Interviewer: The target is a DUF222 domain-containing protein from an unclassified Pseudoclavibacter, possibly just one domain of it: MDALLLNERKDEIRQLRAAELTRLADRTSTLDDLLERASTPEGEPLRRLRILQVLVTAGVANAVAVRAIRLAVDEVEESVDRPTTLTLAWLMDARSGARRLDALGDALTDREVAPGRGYPFAAPSRVRR

The starting design is an 80-residue minibinder: MTEENRKSFALIYRTAKLVHEEAEREGLLPKGLSPPLRYLINNRPSFRRIAEWIERGEVSPDTDPEEVARRFLREAREAA

Predicted complex (target, then binder):
């Protein structure tokens, strides 16, 4: 009985992740839909998805995604042994003050953008590059 | 991830999404960005500011995201 319930839960987790990745691959949902869903209490299985898998499924070339993750880790000045194994939980950790999200966004656009107090009514400043 | 950490992130992300939706309605967002990445890129300026409010204790992680977004937009209009 307990083993059957555990297998049912594992199957549910696999189906949840597969459905989300399929919607992302089919472009019927976006990365922001996934991150929003991952931020819910029910989203813990989604928070274990690797950032690399998510980016590649969203259409980012593998080499570009690897470089962007490494650049984001460097920007936040963290020592991470295997950056390609980082998950959405790392990305979504509010204790970083959203620095990880900001750094990944900068790395994916090759732009650094200073937060402006007037956003969205005034354009954010490009700081360098 | 602790429940407090999850709540804080959820507030940051929901608030930023509400701000993004208002910017879209007003036609303020740049065109040509890839749809899968658009939100992450367009909302970078708001993530840090909302996170700072939570860190300073100005906003509780339990606060209604719509209330935080209204504050954000009001202050942004005043600063523009």
């Amino acid at each position: 009985m307990d083993a059957l319930l555990l297998n049912e839960r594992k199957d549910e987790i696999r189906q949840l992740r597969a459905a989300e990745l399929t919607r992302l691959a089919d472009r019927t949902s976006t990365l922001d839909d996934l991150l929003e869903r991952a931020s819910t209490p029910e989203g813990e299985p989604l928070r274990r998805l690797r950032i690399l898998q998510v980016l590649v499924t969203a259409g980012v070339a593998n080499a570009v995604a690897v470089r962007a993750i490494r650049l984001a880790v460097d920007e936040v000045e963290e020592s991470v042994d295997r950056p390609t194994t980082l998950t959405l939980a790392w990305l979504m950790d509010a204790r970083s003050g959203a620095r990880r999200l900001d750094a990944l966004g900068d790395a994916l656009t090759d732009r650094e953008v200073a937060p402006g107090r007037g956003y969205p009514f005034a354009a954010p400043s490009r700081v360098r590059r | 991830m602790t429940e407090e950490n999850r709540k804080s992130f959820a507030l940051i992300y929901r608030t930023a999404k509400l701000v993004h939706e208002e910017a879209e309605r007003e036609g303020l967002l740049p065109k040509g960005l890839s749809p899968p990445l658009r939100y992450l890129i367009n909302n970078r300026p708001s993530f840090r500011r909302i996170a700072e409010w939570i860190e300073r204790g100005e906003v509780s992680p339990d606060t209604d995201p719509e209330e935080v977004a209204r504050r954000f937009l009001r202050e942004a209009r005043e600063a523009a």

Where do they meet?

Designer: The binder's first helix lies against the target's acidic Asp32, Asp33 and Glu36 and its hydrophobic Leu35, Met92 and Leu101. A long binder loop runs past target Leu31 and Asp106, and the second helix reaches Asp102. The first and third helices flank the target's Tyr119, Pro120 and Phe121. All structures and binding effects here come from a model's assessment of the interface, not from measurement.

Interviewer: The first trial is E75D, in the third helix, where binder Glu75 only grazes target Arg117. How does the variant bind compared with the start?

Designer: About the same, by prediction. The shorter aspartate makes no lasting contact, but there is probably little to lose here. We keep the starting design.

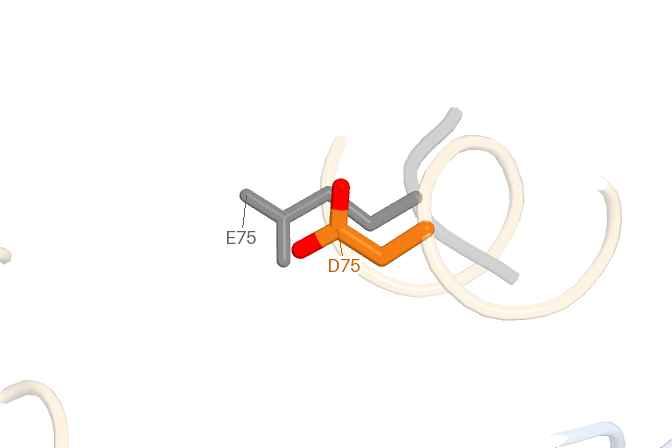
E75D, with no target residue near enough to draw; close-ups show old side chains in gray, new ones in orange and target residues in blue. Throughout, dashed lines are the polar contacts of just the one model drawn; the text goes by what most predictions agree on, which may be fewer bonds.

Interviewer: P36N and Y39L come together in the long loop. Binder Pro36 shares a backbone hydrogen bond with target Leu31, and Tyr39 rests against target Asp32. Tell me what they do to affinity.

Designer: They raise the predicted affinity, and this becomes the current lead. Asn36 keeps the Leu31 bond, meets target Arg27 and hydrogen-bonds to the backbone of target Ala58, which proline cannot do. Leu39's backbone bonds to Asp32. The loop seems better anchored, though neither mutation can be credited alone.

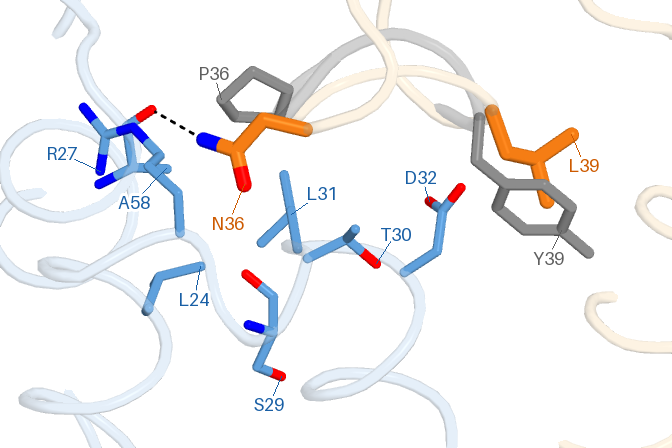
P36N and Y39L, with target Arg27, Leu31, Asp32 and Ala58.

Interviewer: Now L28Y with R38N, both in loop positions. Binder Leu28 touches target Pro120 and Phe121, while Arg38 brushes target Asp32. Is this variant worse than the current lead?

Designer: Yes, it is predicted to be worse, and is dropped. Tyr28 extends to target Ala122 and Asn38 stays marginal, but binder Val19 loses target Tyr119 and binder Leu40 loses target Leu31. The extra reach may come at the expense of fit elsewhere.

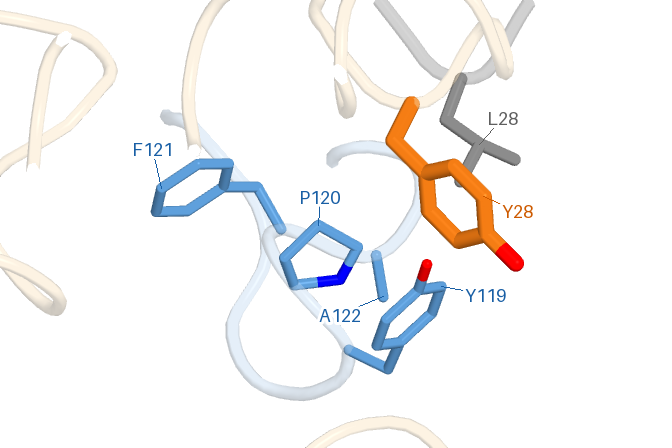
L28Y, with target Tyr119, Pro120, Phe121 and Ala122.

Interviewer: In the first helix, binder Ile12 contacts target Ala98. Is the I12L variant a stronger binder?

Designer: No, it is expected to bind about as well, so Ile12 stays. Leucine touches target Ala94 instead, and its similar size and hydrophobicity probably let it do the same job.

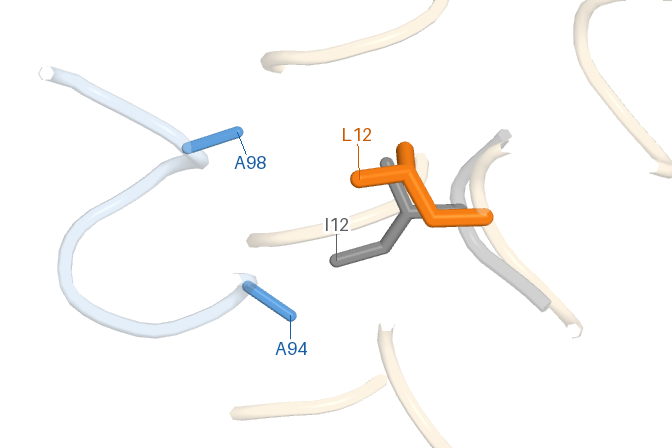
I12L, with target Ala94 and Ala98.

Interviewer: Binder Ser8, a turn earlier, is just within reach of target Ala94. Briefly: S8K and binding?

Designer: It impairs modelled binding and is left out. Lysine lies against Ala94, but binder Asn5 loses its hydrogen bond to that residue's backbone. A long side chain may crowd this close approach.

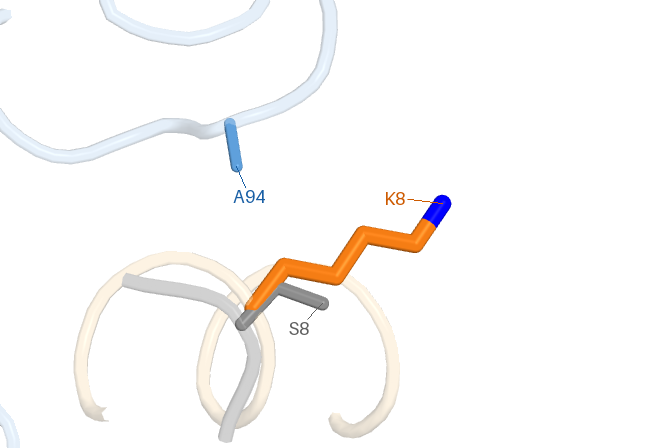
S8K, with target Ala94.

Interviewer: Next is R6E. Binder Arg6 hydrogen-bonds to the backbone of target Ser39 and lies along Thr40 and Pro41. Describe how the variant compares with the current lead.

Designer: It is predicted to bind more weakly, so Arg6 remains. Glutamate forms a salt bridge with target Arg47 but abandons the Ser39 to Pro41 stretch. It cannot donate that hydrogen bond, and the new charge pair apparently doesn't compensate.

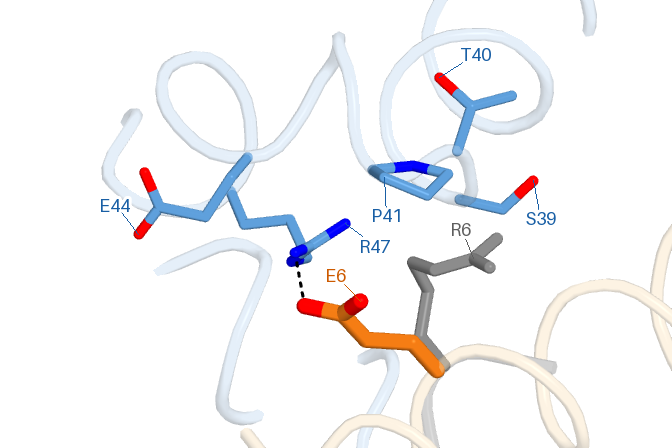
R6E, with target Ser39, Thr40, Pro41, Glu44 and Arg47.

Interviewer: A23M is paired with R48Y. Binder Ala23, in the first helix, touches target Pro120. Arg48, in the second, bonds through its backbone to target Asp102. What happens to affinity?

Designer: The computed affinity falls, and neither is kept. Met23 reaches target Tyr119 as well as Pro120, while Tyr48 contacts target Arg99 and hydrogen-bonds to Asp102. However, binder Val19 and Asn43 both lose Tyr119. Methionine may crowd that ring, or removing a positive charge near Asp102 may hurt.

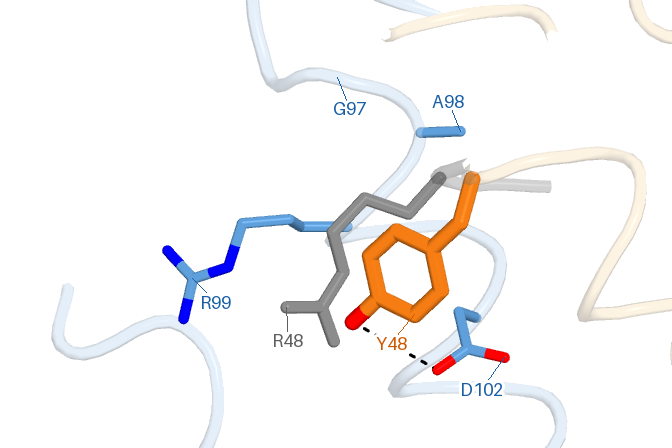
R48Y, with target Gly97, Ala98, Arg99 and Asp102.

Interviewer: Back in the first helix, binder Lys17 forms a salt bridge with target Glu36. Does K17R make a worse binder than the current lead?

Designer: No, a better one by prediction, and it becomes the current lead. Arg17 bridges to both Asp33 and Glu36 on the target and leans against Asp32. Its broad guanidinium group probably spans this acidic cluster better than lysine's compact amine.

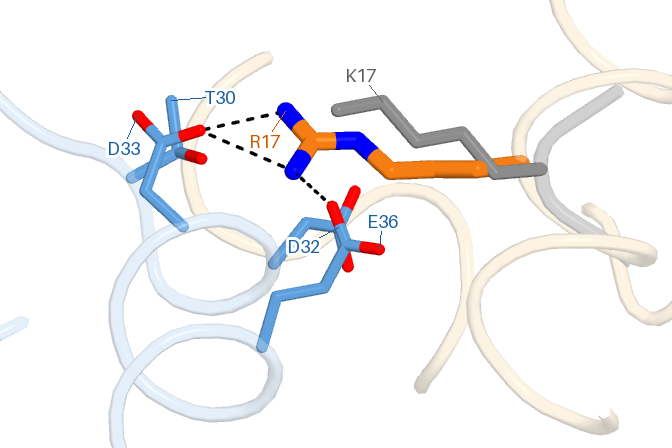
K17R, with target Thr30, Asp32, Asp33 and Glu36.

Interviewer: Binder Leu39 sits against target Asp32. Does L39F give a stronger binder?

Designer: No, the prediction is a weaker one, so leucine stays. Phenylalanine still meets Asp32, but binder Asn36 loses target Arg27, and both Asn36 and Leu37 lose their hold on target Leu31. The ring may displace the loop, which would fit the earlier gain when tyrosine was among the residues replaced.

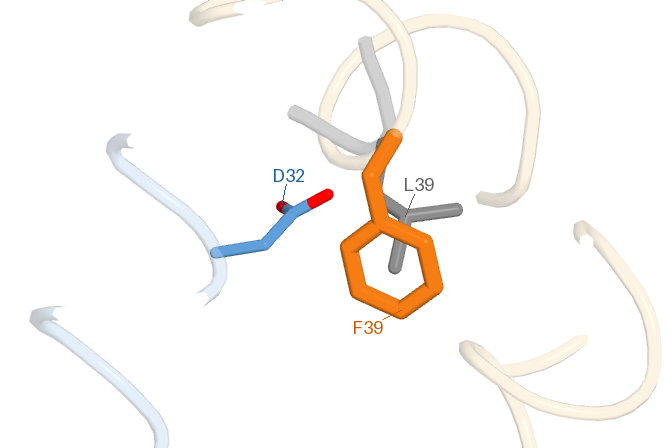
L39F, with target Asp32.

Interviewer: Further along that loop, binder Asn43 has only slight contact with target Tyr119. In short, N43R and binding?

Designer: No appreciable effect is predicted, and the current lead stands. Arg43 bonds to Tyr119 through its backbone, which likely owes little to the side chain.

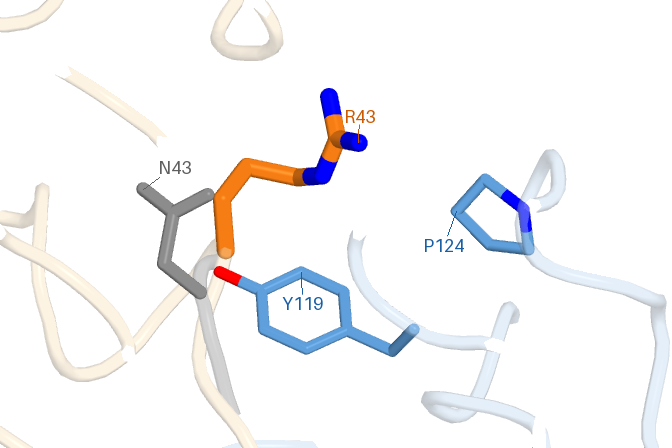
N43R, with target Tyr119 and Pro124.

Interviewer: Now R17K with L37P. Binder Arg17 spans the target's acidic cluster, and Leu37, in the loop, touches target Leu31. How does this variant bind relative to the current lead?

Designer: More weakly in the model, so both are discarded. Lys17 retains only Glu36, Pro37 makes no lasting contact, and binder Asn36 comes away from target Arg27 and Leu31. Undoing K17R should cost something by itself, so proline's share is uncertain.

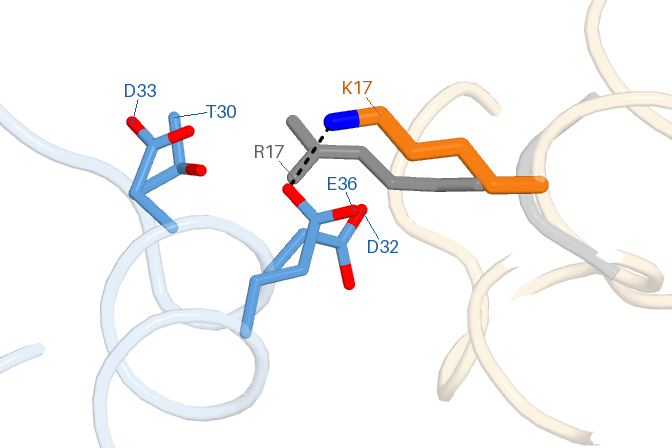
R17K, with target Thr30, Asp32, Asp33 and Glu36.

Interviewer: Then R14M with N43H. Binder Arg14, in the first helix, forms a salt bridge with target Glu36, and Asn43 skims target Tyr119. What do these do to affinity?

Designer: They lower the predicted affinity and aren't adopted. His43 rests against Tyr119 and hydrogen-bonds to it, while Met14 scarcely reaches Glu36. The lost salt bridge is a plausible cause, but the mutations aren't tested separately.

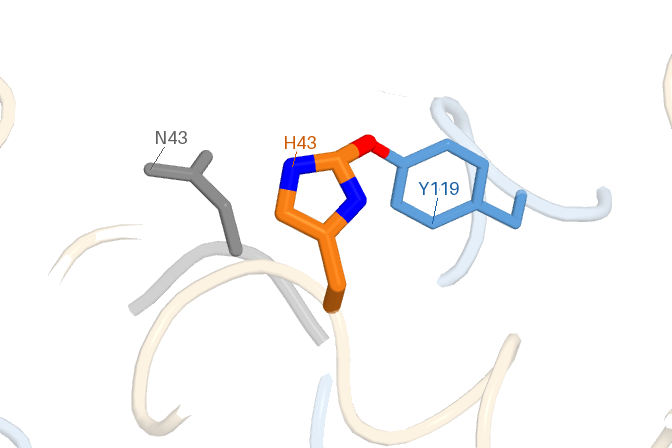
N43H, with target Tyr119.

Interviewer: In the current lead, binder Ile12 has no persistent contact with the target. Is I12S worse at binding?

Designer: Yes, far worse by prediction, so Ile12 stays. Serine makes no lasting contact either, so direct contacts don't explain it. Elsewhere, binder Asn5, Leu37 and Ile41 lose interactions with the target. Since leucine is tolerated, I infer that hydrophobic bulk here supports the binder's own fold.

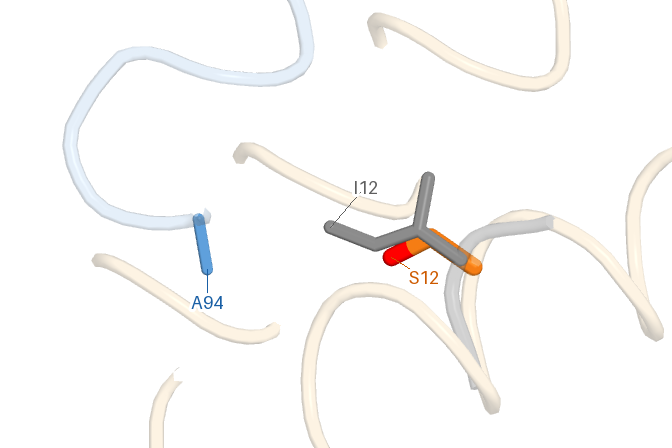
I12S, with target Ala94.

Interviewer: F9M comes with R48W. Binder Phe9, in the first helix, nestles among target Ser39, Met92 and Leu101. Arg48 hovers near target Gly97 to Arg99 and Asp102. Is this a stronger binder?

Designer: No, it is predicted to be much weaker, and is set aside. Met9 keeps Met92 but trades Ser39 and Leu101 for Asp93 and Ala94. Binder Tyr13 loses target Asp32 and Glu36, and Trp48 makes only glancing contact. Phenylalanine's ring may help seat the helix, though tryptophan could share the blame.

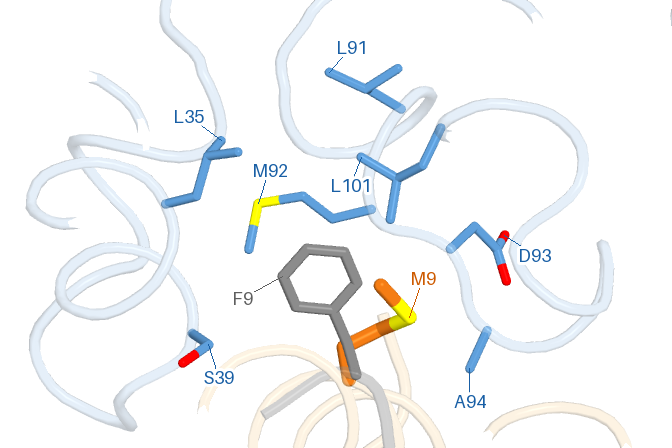
F9M, with target Leu35, Ser39, Met92, Asp93, Ala94 and Leu101.

Interviewer: Binder Asn36 touches target Arg27 and bonds to the backbones of target Leu31 and Ala58. Briefly, what about N36D?

Designer: Predicted binding hardly changes, so asparagine remains. Aspartate gains a salt bridge with Arg27 but gives up both hydrogen bonds, apparently an even trade.

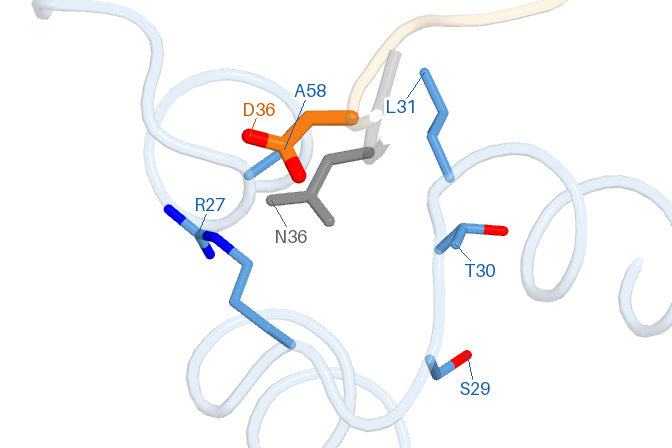
N36D, with target Arg27, Leu31 and Ala58.

Interviewer: Near the start of the second helix, binder Arg49 hydrogen-bonds to the backbone of target Arg117, bringing their positive charges close. Describe how R49P binds compared with the current lead.

Designer: It is predicted to bind more tightly and becomes the current lead. Proline has no lasting target contact, though neighbouring Arg48 settles against target Arg99. Relief of charge repulsion may outweigh the lost bond, and proline is often tolerated in a helix's first turn.

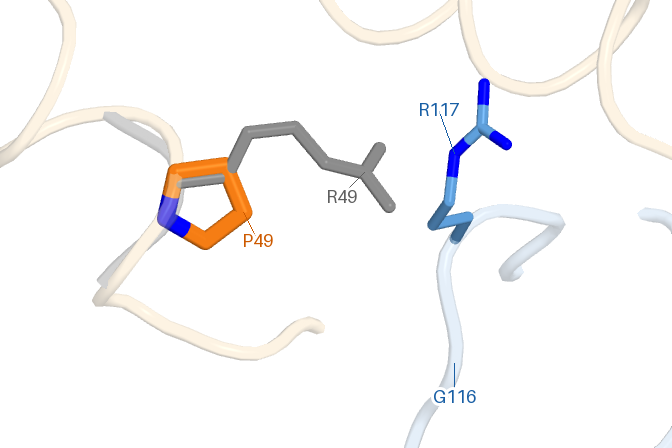
R49P, with target Gly116 and Arg117.

Interviewer: Which design is best overall?

Designer: That one, combining K17R, P36N, Y39L and R49P. It is predicted to bind far better than the start, with a confidently modelled interface: MTEENRKSFALIYRTARLVHEEAEREGLLPKGLSPNLRLLINNRPSFRPIAEWIERGEVSPDTDPEEVARRFLREAREAA

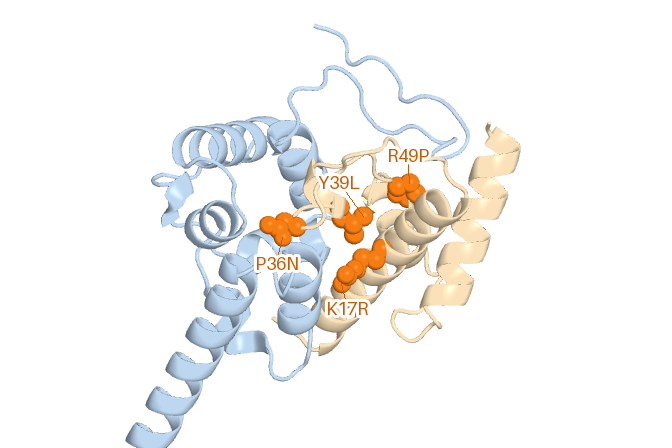
The whole final complex, with the target pale blue, the binder pale orange and side chains that differ from the start as orange spheres.

Interviewer: So what does this target want from a binder?

Designer: The predictions favor a first helix with arginine at 17, and probably 14, facing the target's acidic cluster, and Arg6 along target Ser39 to Pro41. Binder Phe9 and Tyr13 cover the hydrophobic patch around target Leu101, backed by isoleucine or leucine at 12.

In the loop, they favor asparagine or aspartate at 36, near target Arg27, and leucine at 39. Binder Arg44 pairs with target Asp102 and Asp106, while binder Leu28, Leu73 and Ala76 enclose target Phe121, although most of those are untested. At 49, proline is preferred to a positive charge beside target Arg117.

They disfavor lysine at 8, glutamate at 6, phenylalanine at 39 and especially serine at 12. Larger residues at 23, 28 and 48 also look unpromising, though they appear only in paired mutations. A new contact is worth little if it unseats those already holding the interface.